The surface covered by the binder lay along the helices of a syntaxin N-terminal domain-containing protein from rosids, modelled from a sequence that may represent a single domain. It was a mixed surface, with hydrophobic side chains set among glutamines and charged residues. The binder was a nanobody of 113 residues, numbered here sequentially along the chain and not by an antibody convention. All structures were computed, and every change in binding reflects a prediction model's assessment of the interface, not a measurement.

Target sequence: MSFQDLEAGRGLVSSRRDLISGKQDATQAVASGIFQINTAVSSFHRLVNTLGTPKDTAELREKLHKTRQYIGELVKDTSARLKEASETDHHSGISPSKKIADAKLAKDFQAVLREFQKAQRLAAERETAYTPFVPRPTR

Starting binder: QVQLQESGGGLVQPGGSLRLSCAASGTFHEFSLRGWYRQAPGKERELVASIFFMMLIEYAESVEGRFTISRDNVKNTLYLQMNSLKPEDTAMYYCRDFMYDSWGQGTQVTVSS

This is the structural model for those sequences.
Amino acid sequence: MSFQDLEAGRGLVSSRRDLISGKQDATQAVASGIFQINTAVSSFHRLVNTLGTPKDTAELREKLHKTRQYIGELVKDTSARLKEASETDHHSGISPSKKIADAKLAKDFQAVLREFQKAQRLAAERETAYTPFVPRPTR
Amino acid sequence: QVQLQESGGGLVQPGGSLRLSCAASGTFHEFSLRGWYRQAPGKERELVASIFFMMLIEYAESVEGRFTISRDNVKNTLYLQMNSLKPEDTAMYYCRDFMYDSWGQGTQVTVSS
């Protein structure tokens, strides 16, 4: 019954979901944080790729700096939530599937951090190699 | 903006050890990428080691296994433990914060008998 799939959680699954609910909320917060980091790192990479072009202005470099700081805050928040999720993995009644999911999230977190590190090194190279474009004065 | 001050350089014999420190002051972000560079006479500055978020560590191939980078976010200090030093490690060593593109003034390491 397709309707039973929508309603299946009310009775029997409720008690199991109560045990998993706290785990699932923290795990979902980590997954959301990783997605936000990945999206922001992609934006950061695009800004880095404009360094050395006519779009490379002081205003763009300020945006690059602010984006870098924003990603740092997402990393801080997501790291704290990952630590919180992993601490509940020792609790009685926690399923092996939660432990596996949290381990995967830890690896995914490291992967987005590694991409950010690459982008930061490239930014440093390009910021050193190029000066900001200064439009010719119209007056 | 962040200001960086290196210390711990000096003269040491081959096979010896030194520990470099880089104290940071001003604006601090524990999630900034930080690293150690070195510049030998007549050569370009080269990245020796970097650390991000206390965990993502990279080394130049020439120092891997001999050098260890670490950071202490309470003291806001970056470290480079240098073991099994070789004459080729003789250089001015600089610390860098990538978030603010800041450099220290450098500390000289000289490895000679």

Each mutant was made from the best design so far, termed the incumbent, and compared with it. Substitutions always refer to the binder. The first incumbent was the starting design, which could not be placed reliably on the target.

Applied to the incumbent, F53D in CDR2 was predicted to be binding-neutral. It exchanged an aromatic ring for a small, negatively charged side chain. Neither version had a dependable pose, so no contacts could explain the tolerance, and the substitution was not retained.

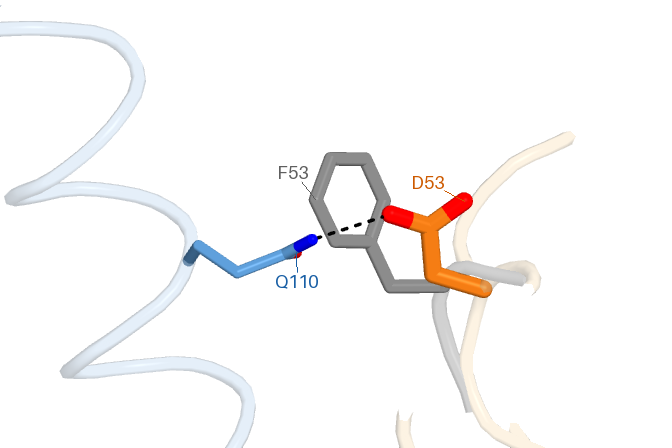
F53D near target Q110, with the incumbent superposed on the mutant's pose and, as in all close-ups, the old side chain gray, the new one orange and target residues blue. Each close-up shows one of several predicted models, with close polar atoms joined by dashes; the text follows the consensus of the predictions, so the two can differ.

After L33Y in CDR1, the binder was expected to bind more loosely. Tyrosine is larger and more rigid than leucine and adds a polar hydroxyl. The ring may have been harder to accommodate, although the uncertain docking left this a conjecture.

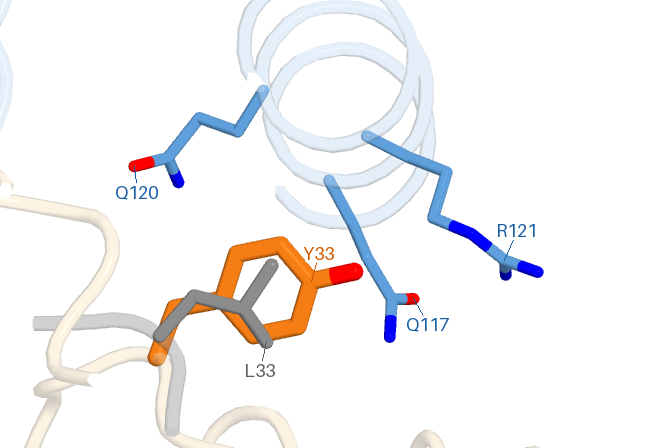
L33Y with target residues Q117, Q120 and R121.

The predicted effect of L33N in CDR1, together with F52L and L56R in CDR2, was to reduce target engagement. Two leucines became polar or charged, and an aromatic ring became aliphatic. The loops thus offered less nonpolar surface for burial, a possible cause that no reliable contacts could confirm.

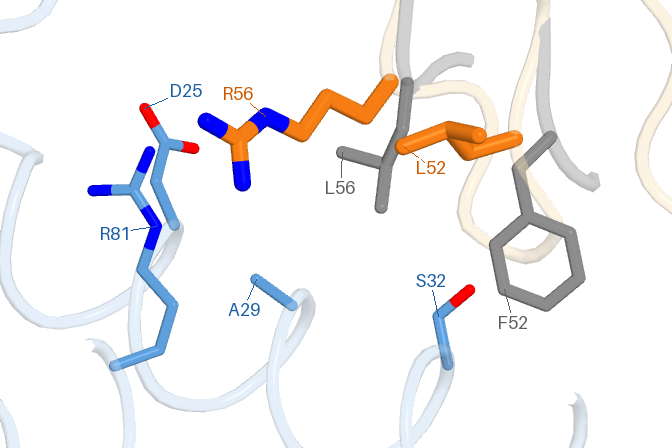
L56R and F52L with target D25, A29, S32 and R81, the incumbent superposed on the mutant's pose.

Introduced together into CDR2, S50R and L56R were computed to disfavor binding. Both added long, positively charged side chains, which are costly to bury without acidic partners. L56R had now appeared in two poorer mutants, but never alone, and its position against the target remained unresolved.

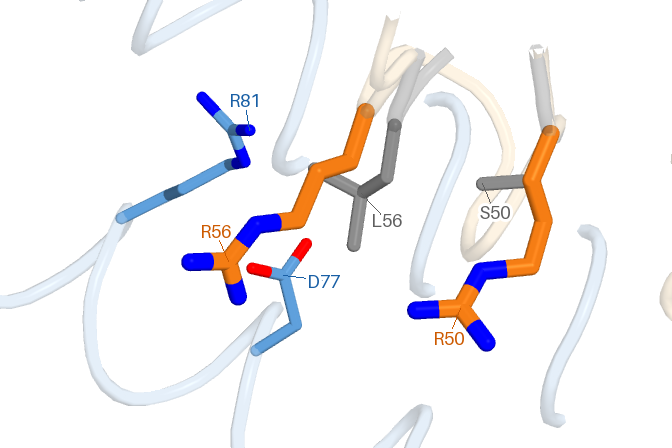
L56R and S50R with target D77 and R81, the incumbent superposed on the mutant's pose.

With F52Y in CDR2, the binder likely bound more loosely in the model. The only addition was a hydroxyl at the tip of the ring. Such a group can be unfavorable if it is shielded from water without finding a hydrogen bond, though the pose was too uncertain to show this.

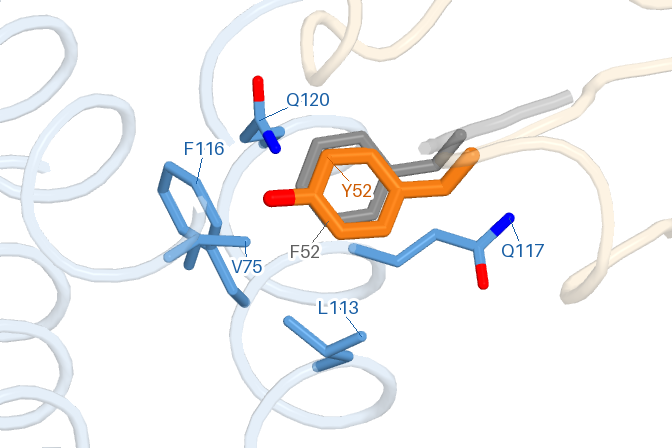
F52Y with target V75, L113, F116, Q117 and Q120.

For F52S with E58I, both in CDR2, modelled engagement fell below that of the incumbent. A large hydrophobic residue became small and polar, while an acid became hydrophobic. Without a settled interface, the cost could not be assigned to either change.

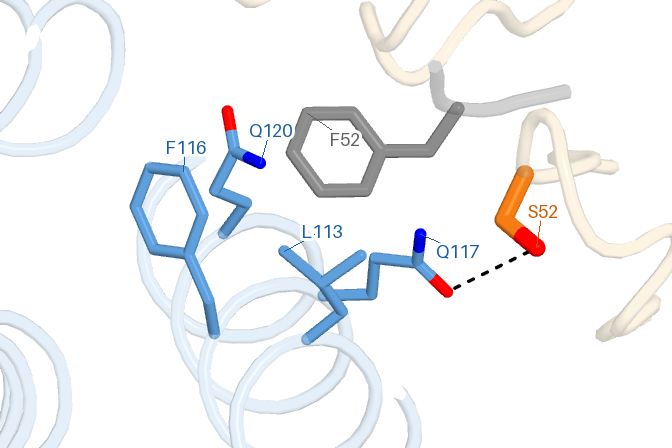
F52S with target L113, F116, Q117 and Q120.

The pairing of L33I in CDR1 with M99L in CDR3 was predicted to disfavor binding. Both substitutions preserved hydrophobicity and approximate size while altering the branching of the side chain. Shape may therefore have mattered, but there were no trustworthy contacts to say where.

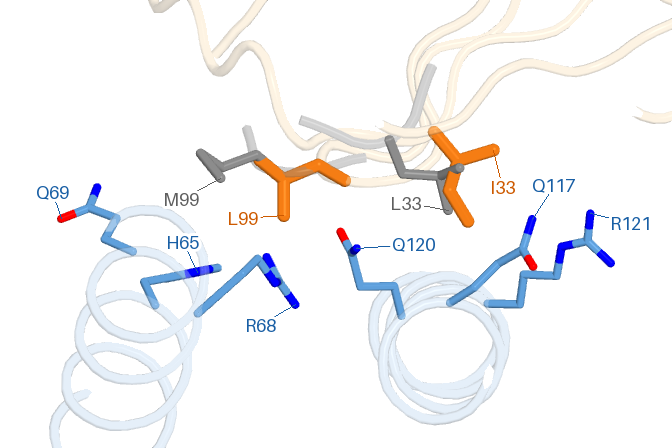
M99L and L33I with target H65, R68, Q69, Q117, Q120 and R121.

After E58L in CDR2 and Y100W in CDR3, looser binding was expected. This mutant gave up a negative charge and enlarged an aromatic ring. The added hydrophobic surface did not bring the binder to a definite site.

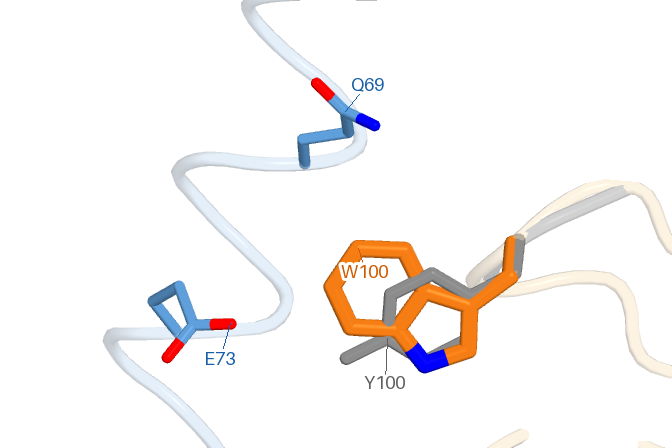
Y100W with target Q69 and E73, the incumbent superposed on the mutant's pose.

Combining L56M and E58R in CDR2 with Y100W in CDR3 reduced predicted engagement. The charge at position 58 was reversed, and a branched leucine gave way to a flexible methionine. The docking stayed ambiguous, and the three contributions could not be separated.

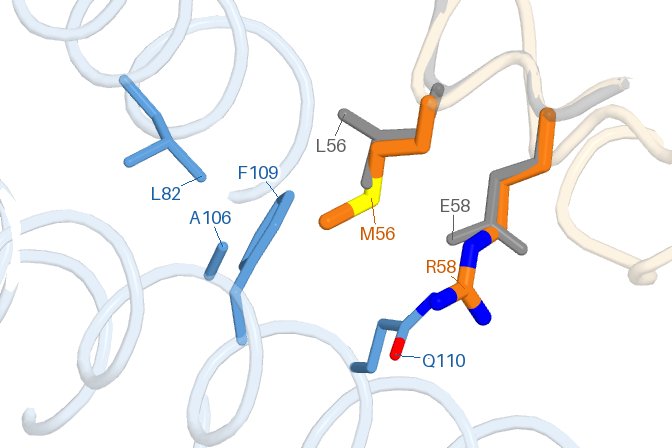
L56M and E58R with target L82, A106, F109 and Q110, the incumbent superposed on the mutant's pose.

Applied across the three loops, H29F in CDR1, E58N in CDR2 and F98R in CDR3 were computed to disfavor binding. The mutant lost an acid and gained a base, while trading an aromatic ring in CDR3 for one in CDR1. No dependable contacts emerged to account for the decline.

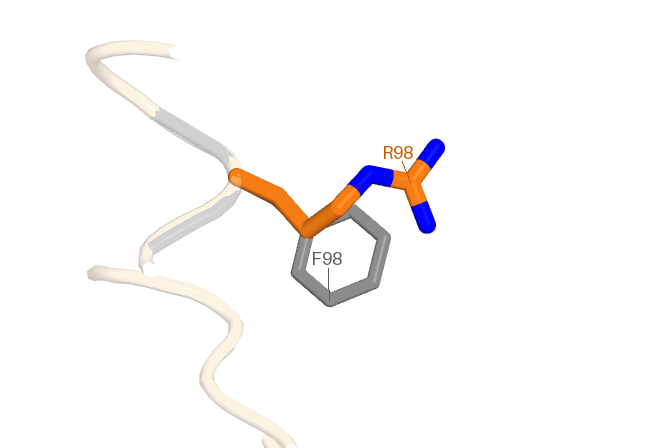
F98R, with the incumbent superposed on the mutant's pose and no target residue close enough to be drawn.

After F31L in CDR1, L56S in CDR2 and M99F in CDR3, the binder was predicted to bind more loosely. Hydrophobic bulk was removed from the first two loops and added to the third. This redistribution again left the binding mode undetermined.

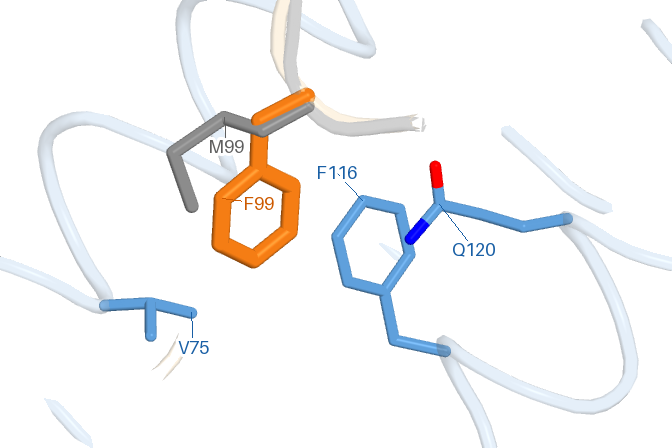
M99F with target V75, F116 and Q120.

The modelled effect of F31S in CDR1, E58N in CDR2 and R96A in CDR3 was a reduction in engagement. A ring and two charged groups were removed, and no reliable pose resulted. Every mutant lacking an acid at position 58 had fared worse, which suggested a role for that charge, although each also carried other substitutions.

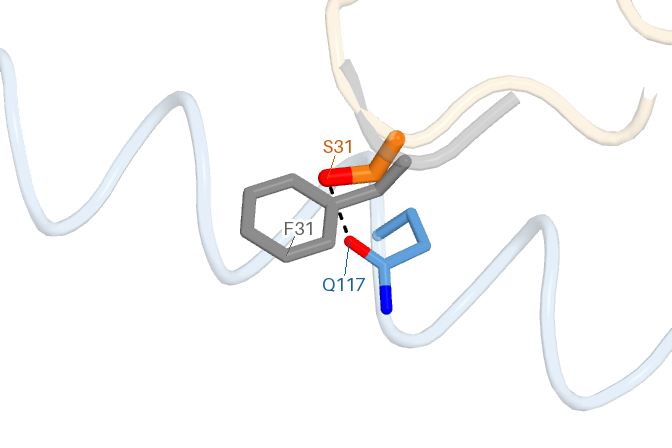
F31S with target Q117, the incumbent superposed on the mutant's pose.

Made together in CDR2, F52L and E58D were predicted to be binding-neutral. Each side chain became smaller while keeping its character, one hydrophobic and the other acidic. That conservation may explain the tolerance, but the pose was still uncertain and neither substitution was carried forward.

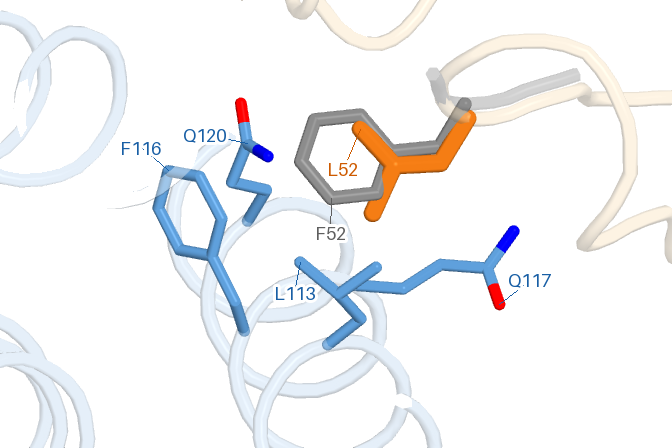
F52L with target L113, F116, Q117 and Q120.

With F31A in CDR1, F52G in CDR2 and Y100R in CDR3, the binder was expected to bind much as before. Three aromatic rings were removed, and the absence of a net effect could have concealed opposing contributions. No firm interface appeared, and the starting design remained the incumbent.

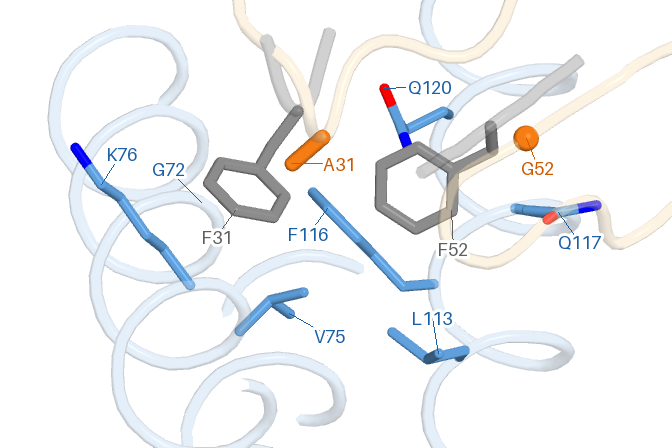
F31A and F52G with target G72, V75, K76, L113, F116, Q117 and Q120.

On its own, F31A in CDR1 produced a large improvement in predicted engagement. Whereas the starting design had no reliable placement, this mutant docked with A31 resting against target G72 and V75. Glycine leaves a helix surface open to close approach, and a methyl group plausibly fitted well between it and the valine. This did not establish that phenylalanine had clashed, since its earlier contacts were unknown. The comparison with the preceding mutant was nevertheless informative: adding F52G and Y100R erased the benefit, so at least one of them was costly in this background. The F31A mutant became the incumbent.

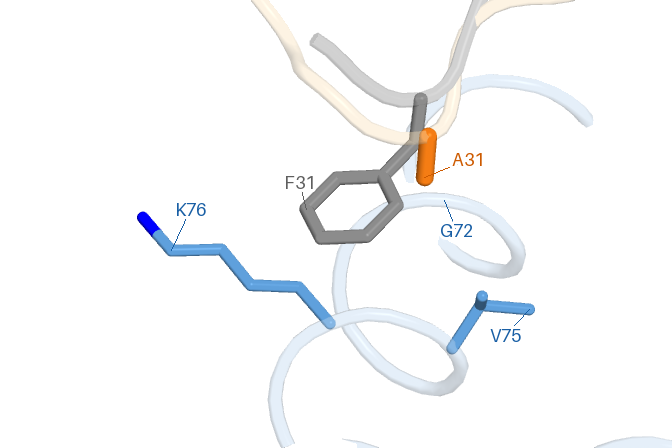
F31A with target G72, V75 and K76.

Applied to this incumbent, E58D in CDR2 and M99Y in CDR3 were computed to favor binding. Binder E58 had lain against target Q117 and formed a salt bridge with R121. The shorter D58 kept the salt bridge and packed against R121 instead of Q117. Binder M99 had simply rested on target Q69, whereas Y99 preserved that contact and added a backbone hydrogen bond with Q69 and a hydrogen bond to E73. Tyrosine offers both a broad face and a polar tip, which plausibly suited this glutamine and glutamate pair, although neither substitution was tested alone.

Elsewhere, binder E30 came against target K76, and binder R45 gained a backbone hydrogen bond with T128. Binder F98 lost its backbone hydrogen bond with target R68, and binder R96 moved close to that same arginine, a potentially repulsive pairing. Both substitutions were carried forward.

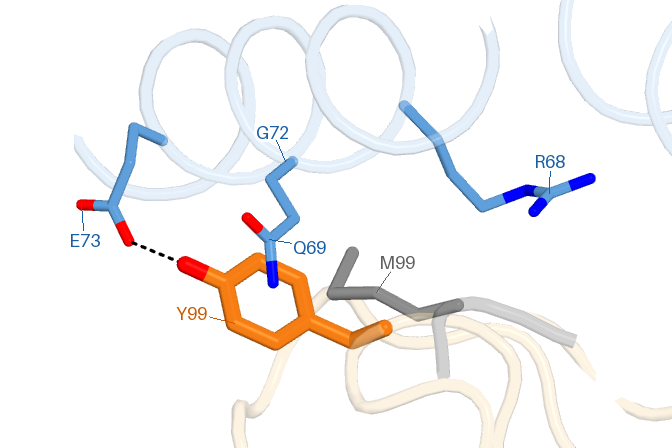
M99Y with target R68, Q69, G72 and E73.

After H29Y and A31F in CDR1 and M55N in CDR2, the binder was predicted to bind more tightly. Binder H29 had packed against target G72, E73 and K76 and hydrogen-bonded to E73. Y29 gave up the packing but retained the bond to E73 and added one to the backbone of G72. At position 31, the restored phenylalanine lay against target V75 and K76, where alanine had touched G72 and V75. The ring could therefore be accommodated in this background, presumably helped by the nonpolar stem of the lysine. Neither M55 nor N55 made persistent contact with the target.

The changes extended beyond these positions. Binder L33 gained contact with target Q117, Y37 met A124, and S50 formed a hydrogen bond to Q117. Binder E30 lost its contact with K76, and F53 left V75 and L113. This pattern suggested a modest reseating of the binder, and no single substitution could be credited with the gain. All three were retained.

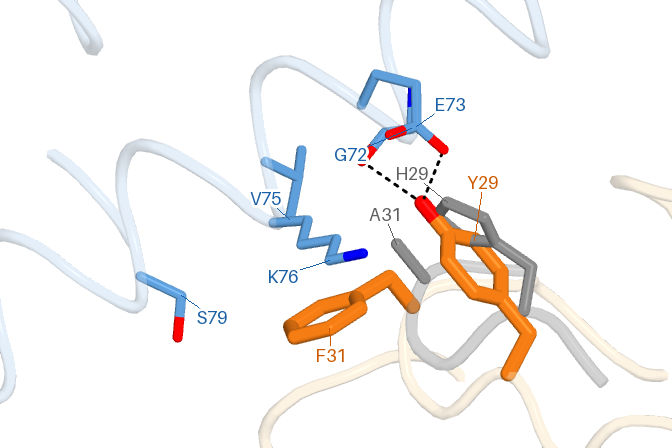
H29Y and A31F with target G72, E73, V75, K76 and S79.

This mutant was the best design overall, with a confidently modelled interface and far better predicted binding than the start. It differed from the starting design by H29Y, M55N, E58D and M99Y, position 31 having returned to phenylalanine.

Final binder: QVQLQESGGGLVQPGGSLRLSCAASGTFYEFSLRGWYRQAPGKERELVASIFFMNLIDYAESVEGRFTISRDNVKNTLYLQMNSLKPEDTAMYYCRDFYYDSWGQGTQVTVSS

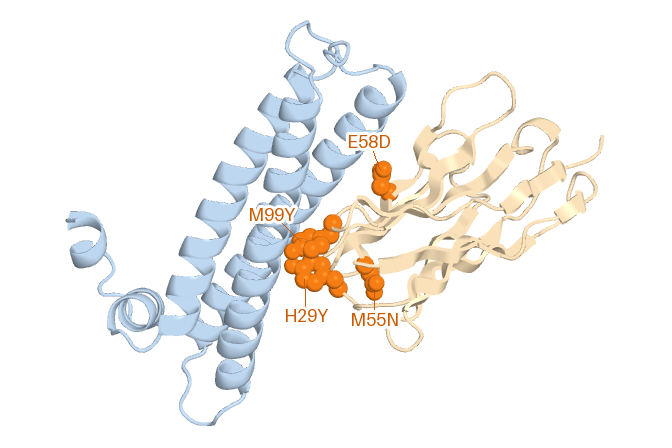
The whole final complex, with the target pale blue, the binder pale orange and side chains that differ from the start shown as orange spheres.

Taken together, the predictions favored a hydrophobic center with polar contacts around it. CDR2 supplied the center: binder F52 lay against target L113, F116 and Q117, F53 against S79 and F109, M54 against F109 and L113, and L56 against Q110, L113 and R114. Beside it, binder L33 packed on target Q117 and Q120, and the small hydroxyl-bearing S50 bonded to Q117. Framework residues Y37, E44, R45 and L47 extended the interface over target R121, A124 and T128.

At the margins, the models favored an acid at binder position 58 facing target R121, and tyrosines at 29 and 99 hydrogen-bonding to target E73. Binder R96 formed a salt bridge with target E127 despite its proximity to R68, while F98 rested on R68 and D101 on H65. Position 31 accepted a nonpolar residue against target V75, with the suitable size apparently depending on the rest of the binder. The clearest changes to avoid were tyrosines at 33 and 52, each predicted to weaken the starting design on its own. Removing the acid at 58 or placing arginine or serine at 56 also appeared unfavorable, though that evidence came only from combined substitutions in uncertain poses.